The target is fatty acid-binding protein 5: MASLKDLEGKWRLMESHGFEEYMKELGVGLALRKMAAMAKPDCIITCDGNNITVKTESTVKTTVFSCNLGEKFDETTADGRKTETVCTFQDGALVQHQQWDGKESTITRKLKDGKMIVECVMNNATCTRVYEKVQ

The starting binder is an antibody Fv: VH: QVQLVQSGAEVKKPGASVKVSCKASGYTSTNAYIHWVRQAPGQGLEWMGYIGVGASDIEYNQKFKDRVTMTRDTSTSTVYMELSSLRSEDTAVYYCARWILLDGSIDYWGQGTLVTVSS VL: DVVMTQSPLSLPVTLGQPASISCRSSQSLDNGLIGNFLHWFQQRPGQSPRRLIYKASNLDSGVPDRFSGSGSGTDFTLKISRVEAEDVGVYYCSQDYSDAITFGGGTKVEIK

Structure prediction before any mutation:
Amino acid sequence: MASLKDLEGKWRLMESHGFEEYMKELGVGLALRKMAAMAKPDCIITCDGNNITVKTESTVKTTVFSCNLGEKFDETTADGRKTETVCTFQDGALVQHQQWDGKESTITRKLKDGKMIVECVMNNATCTRVYEKVQ
Amino acid sequence: QVQLVQSGAEVKKPGASVKVSCKASGYTSTNAYIHWVRQAPGQGLEWMGYIGVGASDIEYNQKFKDRVTMTRDTSTSTVYMELSSLRSEDTAVYYCARWILLDGSIDYWGQGTLVTVSS
Amino acid sequence: DVVMTQSPLSLPVTLGQPASISCRSSQSLDNGLIGNFLHWFQQRPGQSPRRLIYKASNLDSGVPDRFSGSGSGTDFTLKISRVEAEDVGVYYCSQDYSDAITFGGGTKVEIK
């Protein structure tokens, strides 16, 4: 079973399924959905004990957050939402739970067959994005 | 030169349907998004939806979603907007408009098609 | 839906004088990296709308430089430095930041 340390590193997006549908459920407009769908971001994860930093770099937006596992923090998402977010490590996965305006979304990152599988869920929309390790 | 040429004016009775065409010419993009926007007499602009590259790349304004259908014929560079169950308040000029990704905006409008719904 | 509020609704102007039109959105239209998804269109009497400005401040090709756009986030302004007779018409702001395009109610520019 993977540990949090196994998610550490630089990851590059290789596959994306359902991302536009997820972004549409979030309320993201046509321009941003199309630009984001064409992007191939890198995700950089670093861990220092219970502190994690997740940086996502793309031609559309660069975002960074740092937090301690289990502790609520304020996040500004790539699409401009201001969320209350909690990250936990559960069943081999880093789970990022976002809440805003009575709504919620969950982003789950886990290792499978040497790849990082990212699942994004809001309501009935589910997105799967597959990243491969760069270095 | 970019052109969006729409079909001619139509007069319909309440309860009927209308299908407006929009033929694109003068640019080589095969992936253009076409939006439909209507304007009732003396009123502002109301977005109805868009149709994009693939048949499933379609979005409708919730107000019209049960009555509007947009289709595309790529062999003729033509898109269609069909509005069913017409009412008198559907009397309007219907515009097709090109949306381009680079600008993130509608950049060119067709000449408009007047649809009059009267008994 | 994002509500777009324009003011004034009617703007009588003297030829050669400046004009200013305000547009406000109910939420921010700013992406941060790629700009503000706020656009301006002109509709002359009896004609289709014509794009003037896209992403708040980019002047469209063929639009005279007496037109300019400014603003960010929720507050935007279209300015005409010296109004000419051909500028008569209705001006609309629009946003496509959200999943549905919405337009302002329009500002009618007339020569007084």
């Amino acid at each position: 079973m993977a540990s949090l340390k196994d998610l550490e590193g630089k990851w590059r997006l290789m596959e994306s399924h359902g991302f536009e549908e997820y972004m549409k459920e979030l309320g993201v407009g046509l321009a941003l959905r199309k630009m984001a769908a064409m992007a191939k971001p890198d995700c950089i994860i670093t861990c220092d004990g219970n502190n994690i930093t997740v940086k996502t770099e793309s031609t559309v937006k660069t975002t960074v957050f740092s937090c301690n596992l289990g502790e609520k923090f304020d996040e500004t998402t790539a699409d401009g939402r201001k969320t209350e977010t909690v990250c936990t490590f559960q069943d081999g996965a880093l789970v990022q739970h976002q809440q805003w305006d009575g709504k919620e979304s969950t982003i789950t990152r886990k290792l499978k067959d040497g790849k990082m599988i990212v699942e994004c869920v809001m309501n009935n929309a589910t997105c799967t994005r597959v990243y491969e390790k760069v270095q | 030169q970019v052109q969006l040429v729409q079909s001619g004016a139509e007069v319909k009775k309440p309860g009927a349907s209308v299908k407006v065409s929009c033929k694109a010419s003068g640019y080589t993009s095969t992936n253009a998004y076409i939006h439909w926007v209507r304007q009732a007499p003396g009123q502002g602009l109301e977005w109805m939806g868009y149709i994009g590259v693939g048949a499933s790349d379609i979005e409708y304004n919730q107000k019209f979603k049960d009555r509007v259908t947009m289709t595309r014929d790529t062999s003729t560079s033509t898109v269609y907007m069909e509005l069913s169950s017409l009412r008198s308040e559907d009397t309007a000029v219907y515009y097709c408009a090109r949306w381009i990704l680079l600008d993130g905006s509608i950049d060119y409008w067709g000449q408009g098609t007047l649809v009059t719904v009267s008994s | 839906d994002v509500v777009m509020t324009q003011s004034p609704l009617s703007l009588p102007v003297t030829l050669g004088q400046p004009a200013s039109i305000s547009c406000r959105s109910s939420q921010s239209l700013d992406n941060g990296l790629i700009g503000n998804f706020l656009h301006w269109f002109q509709q002359r009497p009896g004609q289709s709308p014509r794009r003037l400005i896209y992403k708040a401040s980019n002047l469209d090709s063929g639009v005279p430089d007496r037109f300019s756009g400014s603003g960010s986030g929720t507050d935007f302004t279209l300015k005409i430095s010296r109004v000419e007779a051909e500028d008569v018409g209705v001006y609309y702001c629009s946003q496509d930041y959200s999943d549905a395009i919405t337009f302002g109610g329009g500002t009618k520019v007339e020569i007084k």

The site centers on the target's helical stretch L30 to A36, with K24, the G27 to G29 loop, T59 to K61 and A78 to G80 around it. Binder residues are marked heavy or light and numbered sequentially along each chain; unmarked residues are the target's. Every complex is modeled, and every outcome is a prediction rather than a measurement.

## Design 1

We swap F to W at light position 37, where the phenyl ring rests on A31 and L32. The predicted effect on binding is unfavorable. No reliable pose emerges, so crowding by the larger ring is only a guess.

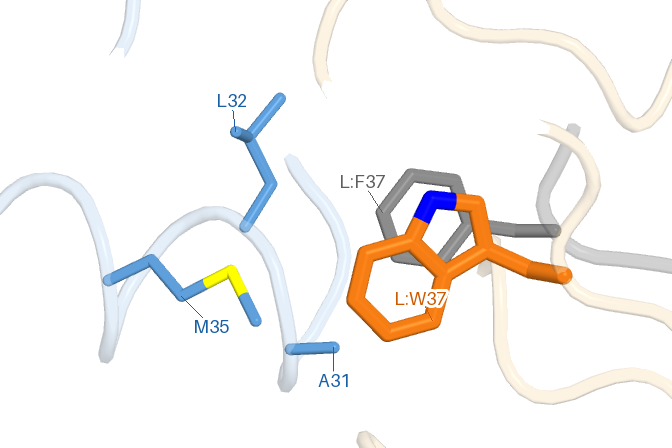
Light F to W at position 37, with the old side chain gray, the new orange, and target A31, L32 and M35 blue. Each close-up shows one of several predicted models, with close polar atoms joined by dashes; the text goes by what most predictions agree on, which may be fewer bonds.

## Design 2

Heavy Y50 lies against L30 and hydrogen-bonds to R33. Carrying Y to F at position 50, the binder is predicted to be about unchanged in binding. The new ring touches L30 and K34, while heavy E59 forms a salt bridge with R33, perhaps compensating for the lost hydroxyl.

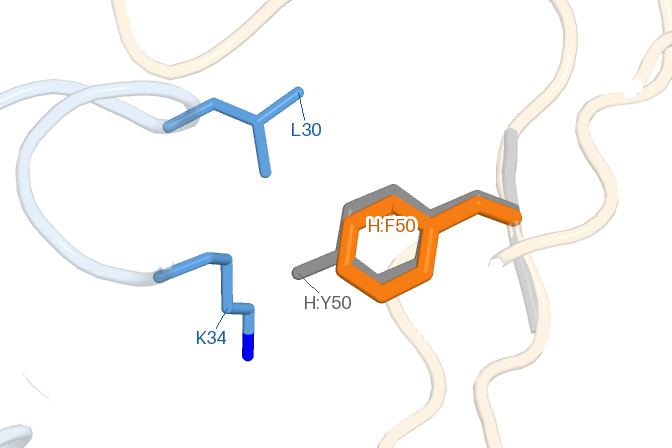
Heavy Y to F at position 50 near L30 and K34, with the old binder overlaid on the new pose.

## Design 3

Next is D to S at light position 99, where aspartate only grazes K24, G27 to G29 and R33. Applied to the working design, this is predicted to favor binding. Serine settles against G27 with a backbone-to-backbone hydrogen bond, and heavy E59 switches its salt bridge from K24 to R33. Shedding a poorly paired charge may let the loops meet. We keep it.

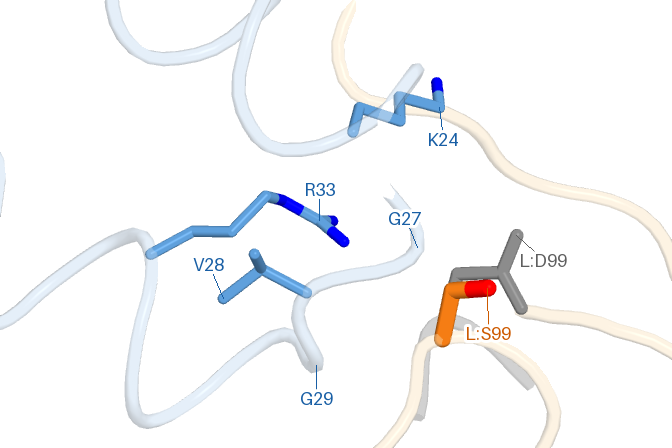
Light D to S at position 99, with K24, G27 to G29 and R33.

## Design 4

With light S99 bonded to G27, we try S to L at position 99. In the model, this leaves the binder no better or worse at binding. Leucine keeps the G27 contacts, as suits a bond made by the main chain. Serine stays.

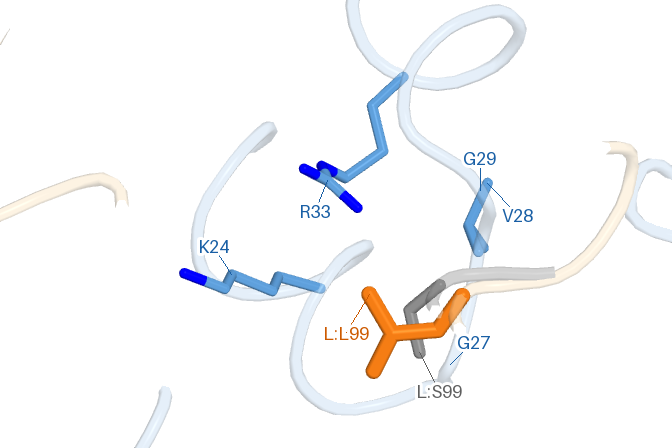
Light S to L at position 99, with K24, G27 to G29 and R33.

## Design 5

Light L33 leans on V60 and K61, and we swap L to K at position 33. The predicted bond with the target is stronger than in the working design. Lysine lies along T59 to K61 and hydrogen-bonds to T62 and the S58 backbone, suggesting that a long chain with a polar tip suits this edge. It carries forward.

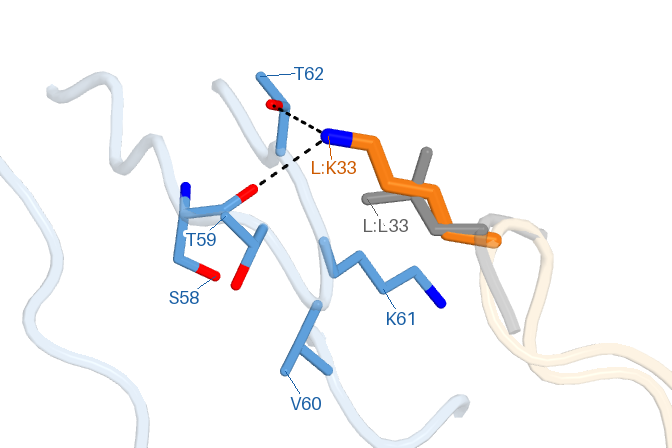
Light L to K at position 33, with S58 to T62.

## Design 6

Heavy I100, in CDR-H3, has no persistent target contact. Relative to the working design, I to S at position 100 is predicted to disfavor complex formation. Serine makes no lasting contact either, so the contacts offer no explanation; isoleucine may support the loop's shape.

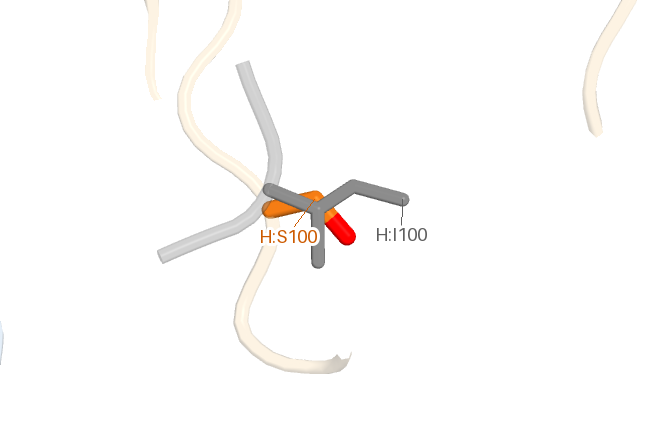
Heavy I to S at position 100, with no target residue close enough to draw.

## Design 7

We combine Y to H at heavy position 33 with S to G at light position 99. The tyrosine touches L30 and hydrogen-bonds to K34; the serine holds G27. The computed effect on binding is unfavorable. Histidine retains only packing against K34, and glycine slips its G27 bond. Either loss could be responsible.

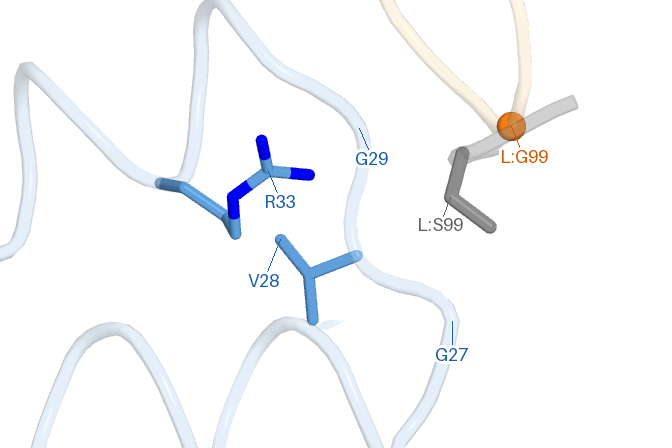
Light S to G at position 99, with G27 to G29 and R33.

## Design 8

Light N31 now only brushes L32, V60, K61 and A78. With N to D at position 31, the binder is predicted to be impaired in binding, despite a new backbone hydrogen bond to K61. A charge beside these mostly nonpolar neighbors may be costly.

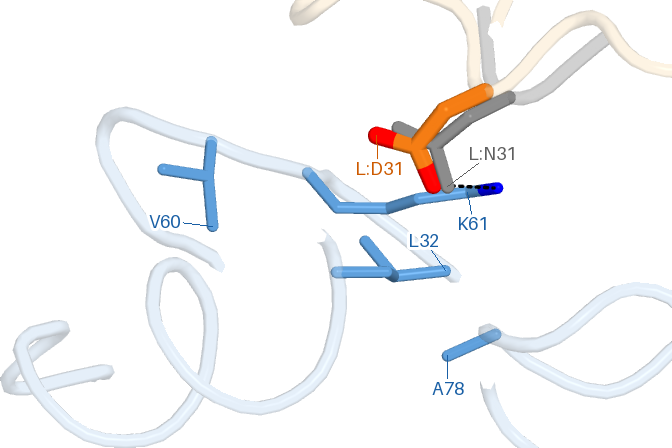
Light N to D at position 31, with L32, V60, K61 and A78.

## Design 9

We pair E to Q at heavy position 59 with N to Y at light position 31. The glutamate touches K24 and salt-bridges R33; the asparagine is loosely engaged. Together the swaps are predicted to favor binding. Glutamine keeps K24 and hydrogen-bonds to R33, while tyrosine packs against L32, K61 and A78. Light K33 trades its S58 and T62 bonds for a main-chain bond with V60. The ring plausibly fills a gap, but the swaps' effects cannot be separated here. Both enter the working design.

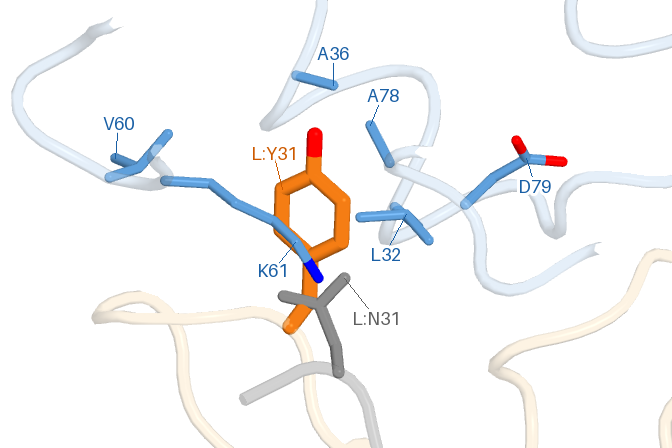
Light N to Y at position 31, with L32, A36, V60, K61, A78 and D79.

## Design 10

Light Y97 contacts L32 and D79 and hydrogen-bonds to the backbones of G29 and D79. In the model, Y to F at position 97 leaves binding about where it was. Only the D79 hydrogen bond disappears, so the hydroxyl seems dispensable.

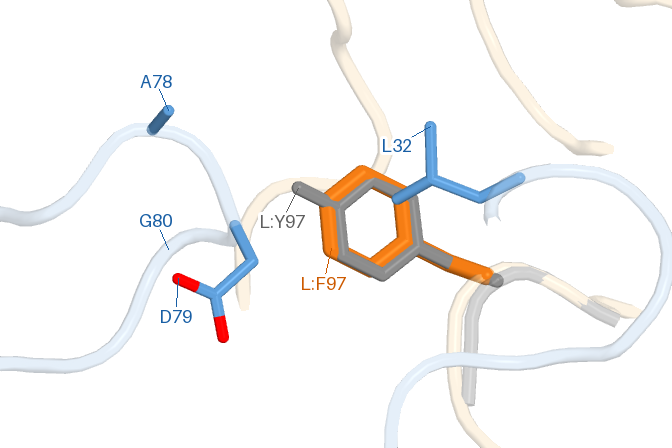
Light Y to F at position 97, with L32 and A78 to G80.

## Design 11

The same tyrosine, spanning G29, L32 and D79, now undergoes Y to W at light position 97. The predicted bond is about as strong as in the working design. Tryptophan reproduces its contacts, suggesting room for various aromatic rings. Tyrosine stays.

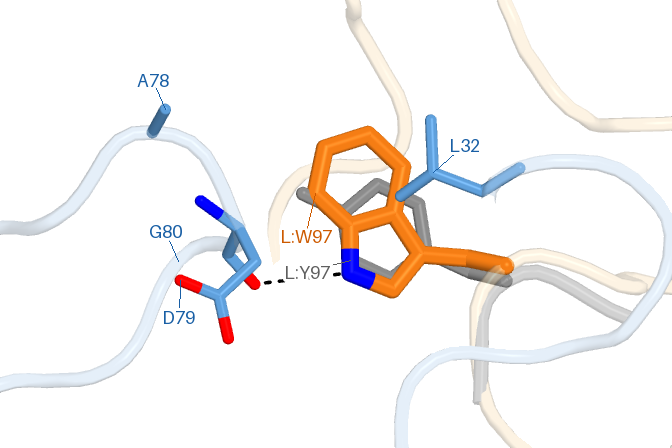
Light Y to W at position 97, with L32 and A78 to G80.

## Design 12

Light Y31 rests on L32, K61 and A78. Relative to the working design, Y to G at position 31 is predicted to disfavor complex formation. Glycine merely skims V60, and light F37 loses M35. This supports a real contribution from the tyrosine's packing.

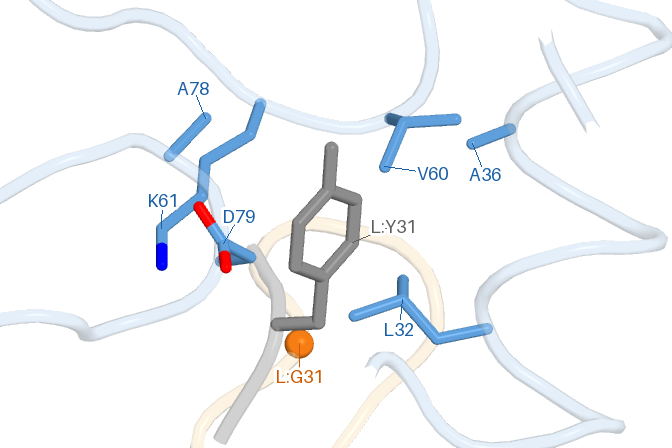
Light Y to G at position 31, with L32, A36, V60, K61, A78 and D79.

## Design 13

We swap W to F at heavy position 99, where the indole meets L30, A31 and K34. The predicted effect on binding is favorable. Phenylalanine keeps L30 and A31 and gives up K34. No added contact explains the gain, though a smaller ring may sit more comfortably against the helix. We keep it.

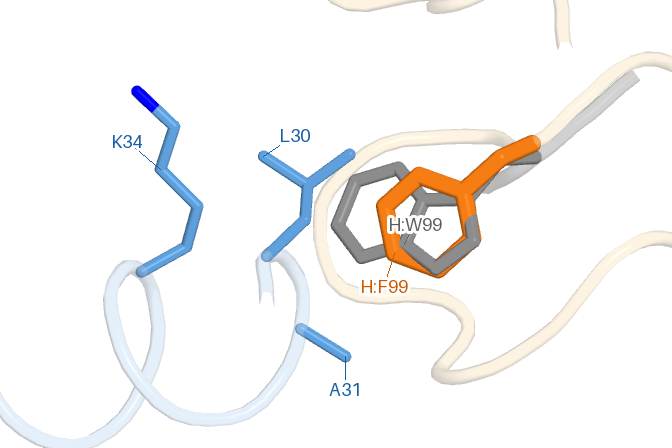
Heavy W to F at position 99, with L30, A31 and K34.

## Design 14

We combine L to P at heavy position 101 with Y to R at light position 31. The leucine touches K34; the tyrosine now touches L32, A36 and K61. Carrying both, the binder is predicted to be severely impaired in binding. Proline still meets K34, while arginine keeps L32 and bonds to the D79 backbone but brings its positive charge near K61. Repulsion, a distorted CDR-H3 or both could be at work.

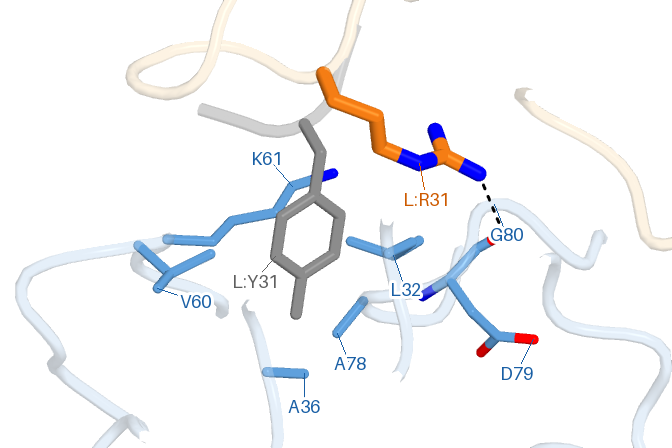
Light Y to R at position 31, with L32, A36, V60, K61 and A78 to G80.

## Design 15

Light K33 packs against V60 and shares a main-chain bond with it. Applied to the working design, K to L at position 33 is predicted to disfavor binding. Leucine makes the same contacts, so they do not explain the result, but it agrees with the earlier preference for lysine.

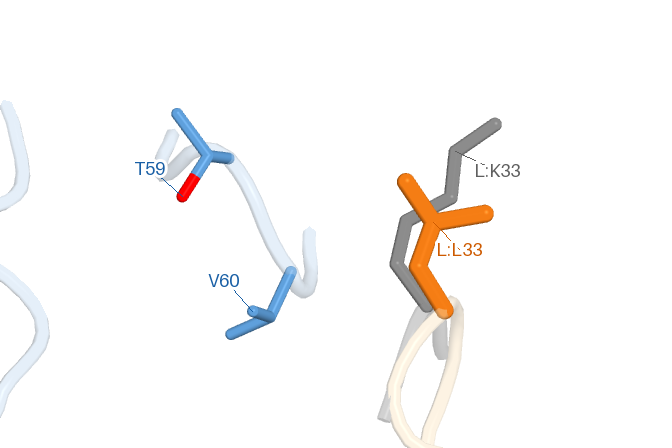
Light K to L at position 33, with T59 and V60.

## Design 16

In the light chain we swap Y to F at position 31 and F to Y at position 37. The first residue touches L32, A36 and K61, the second A31, L32 and M35. In the model, the pair leaves the binder far worse at binding. Light F31 exchanges A36 for V60, and light Y37 loses M35. A hydroxyl may fit poorly in that nonpolar patch, though neither swap is isolated.

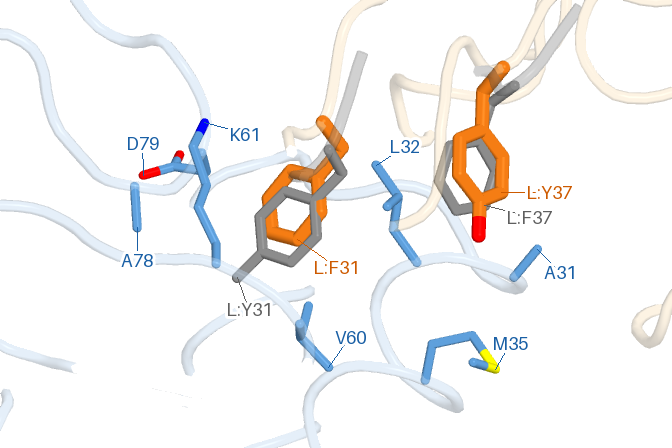
Light Y to F at position 31 and F to Y at position 37, with A31, L32, M35, V60, K61, A78 and D79.

## What the predictions favor

The best overall is design 13: VH: QVQLVQSGAEVKKPGASVKVSCKASGYTSTNAYIHWVRQAPGQGLEWMGYIGVGASDIQYNQKFKDRVTMTRDTSTSTVYMELSSLRSEDTAVYYCARFILLDGSIDYWGQGTLVTVSS VL: DVVMTQSPLSLPVTLGQPASISCRSSQSLDYGKIGNFLHWFQQRPGQSPRRLIYKASNLDSGVPDRFSGSGSGTDFTLKISRVEAEDVGVYYCSQDYSSAITFGGGTKVEIK

It carries heavy Q59 and F99 with light Y31, K33 and S99. Its modeled interface is confident, and its predicted binding is far better than at the start.

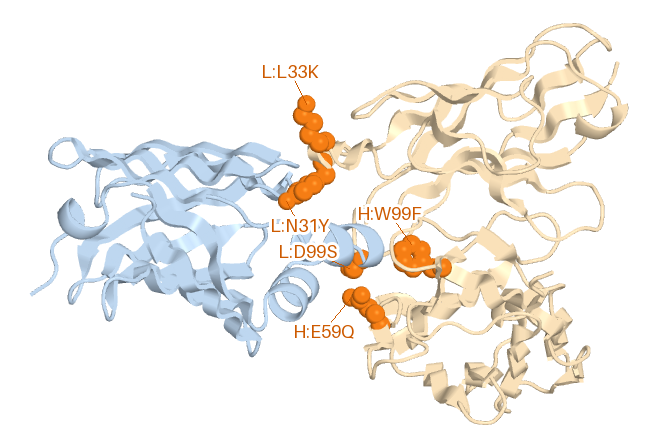
The final complex, target pale blue and binder pale orange, with changed side chains as orange spheres.

The predictions favor aromatic rings around the target's L30, A31 and L32: phenylalanine at heavy 99 and light 37, tyrosine at light 31, and F, Y or W at light 97. Heavy Y33, Y50 and D57 supply polar partners for K24, R33 and K34, although heavy 50 can spare its hydroxyl. Beside V60, light 33 prefers lysine to leucine. Light 99 does well with serine or leucine, whose backbone bonds to G27.

They argue against tryptophan at heavy 99 or light 37, aspartate at light 31 or 99, glycine at light 31, and serine at heavy 100, even though that position makes no steady target contact. Arginine near K61, proline at heavy 101 and tyrosine at light 37 also warrant caution, though each appears only alongside another swap.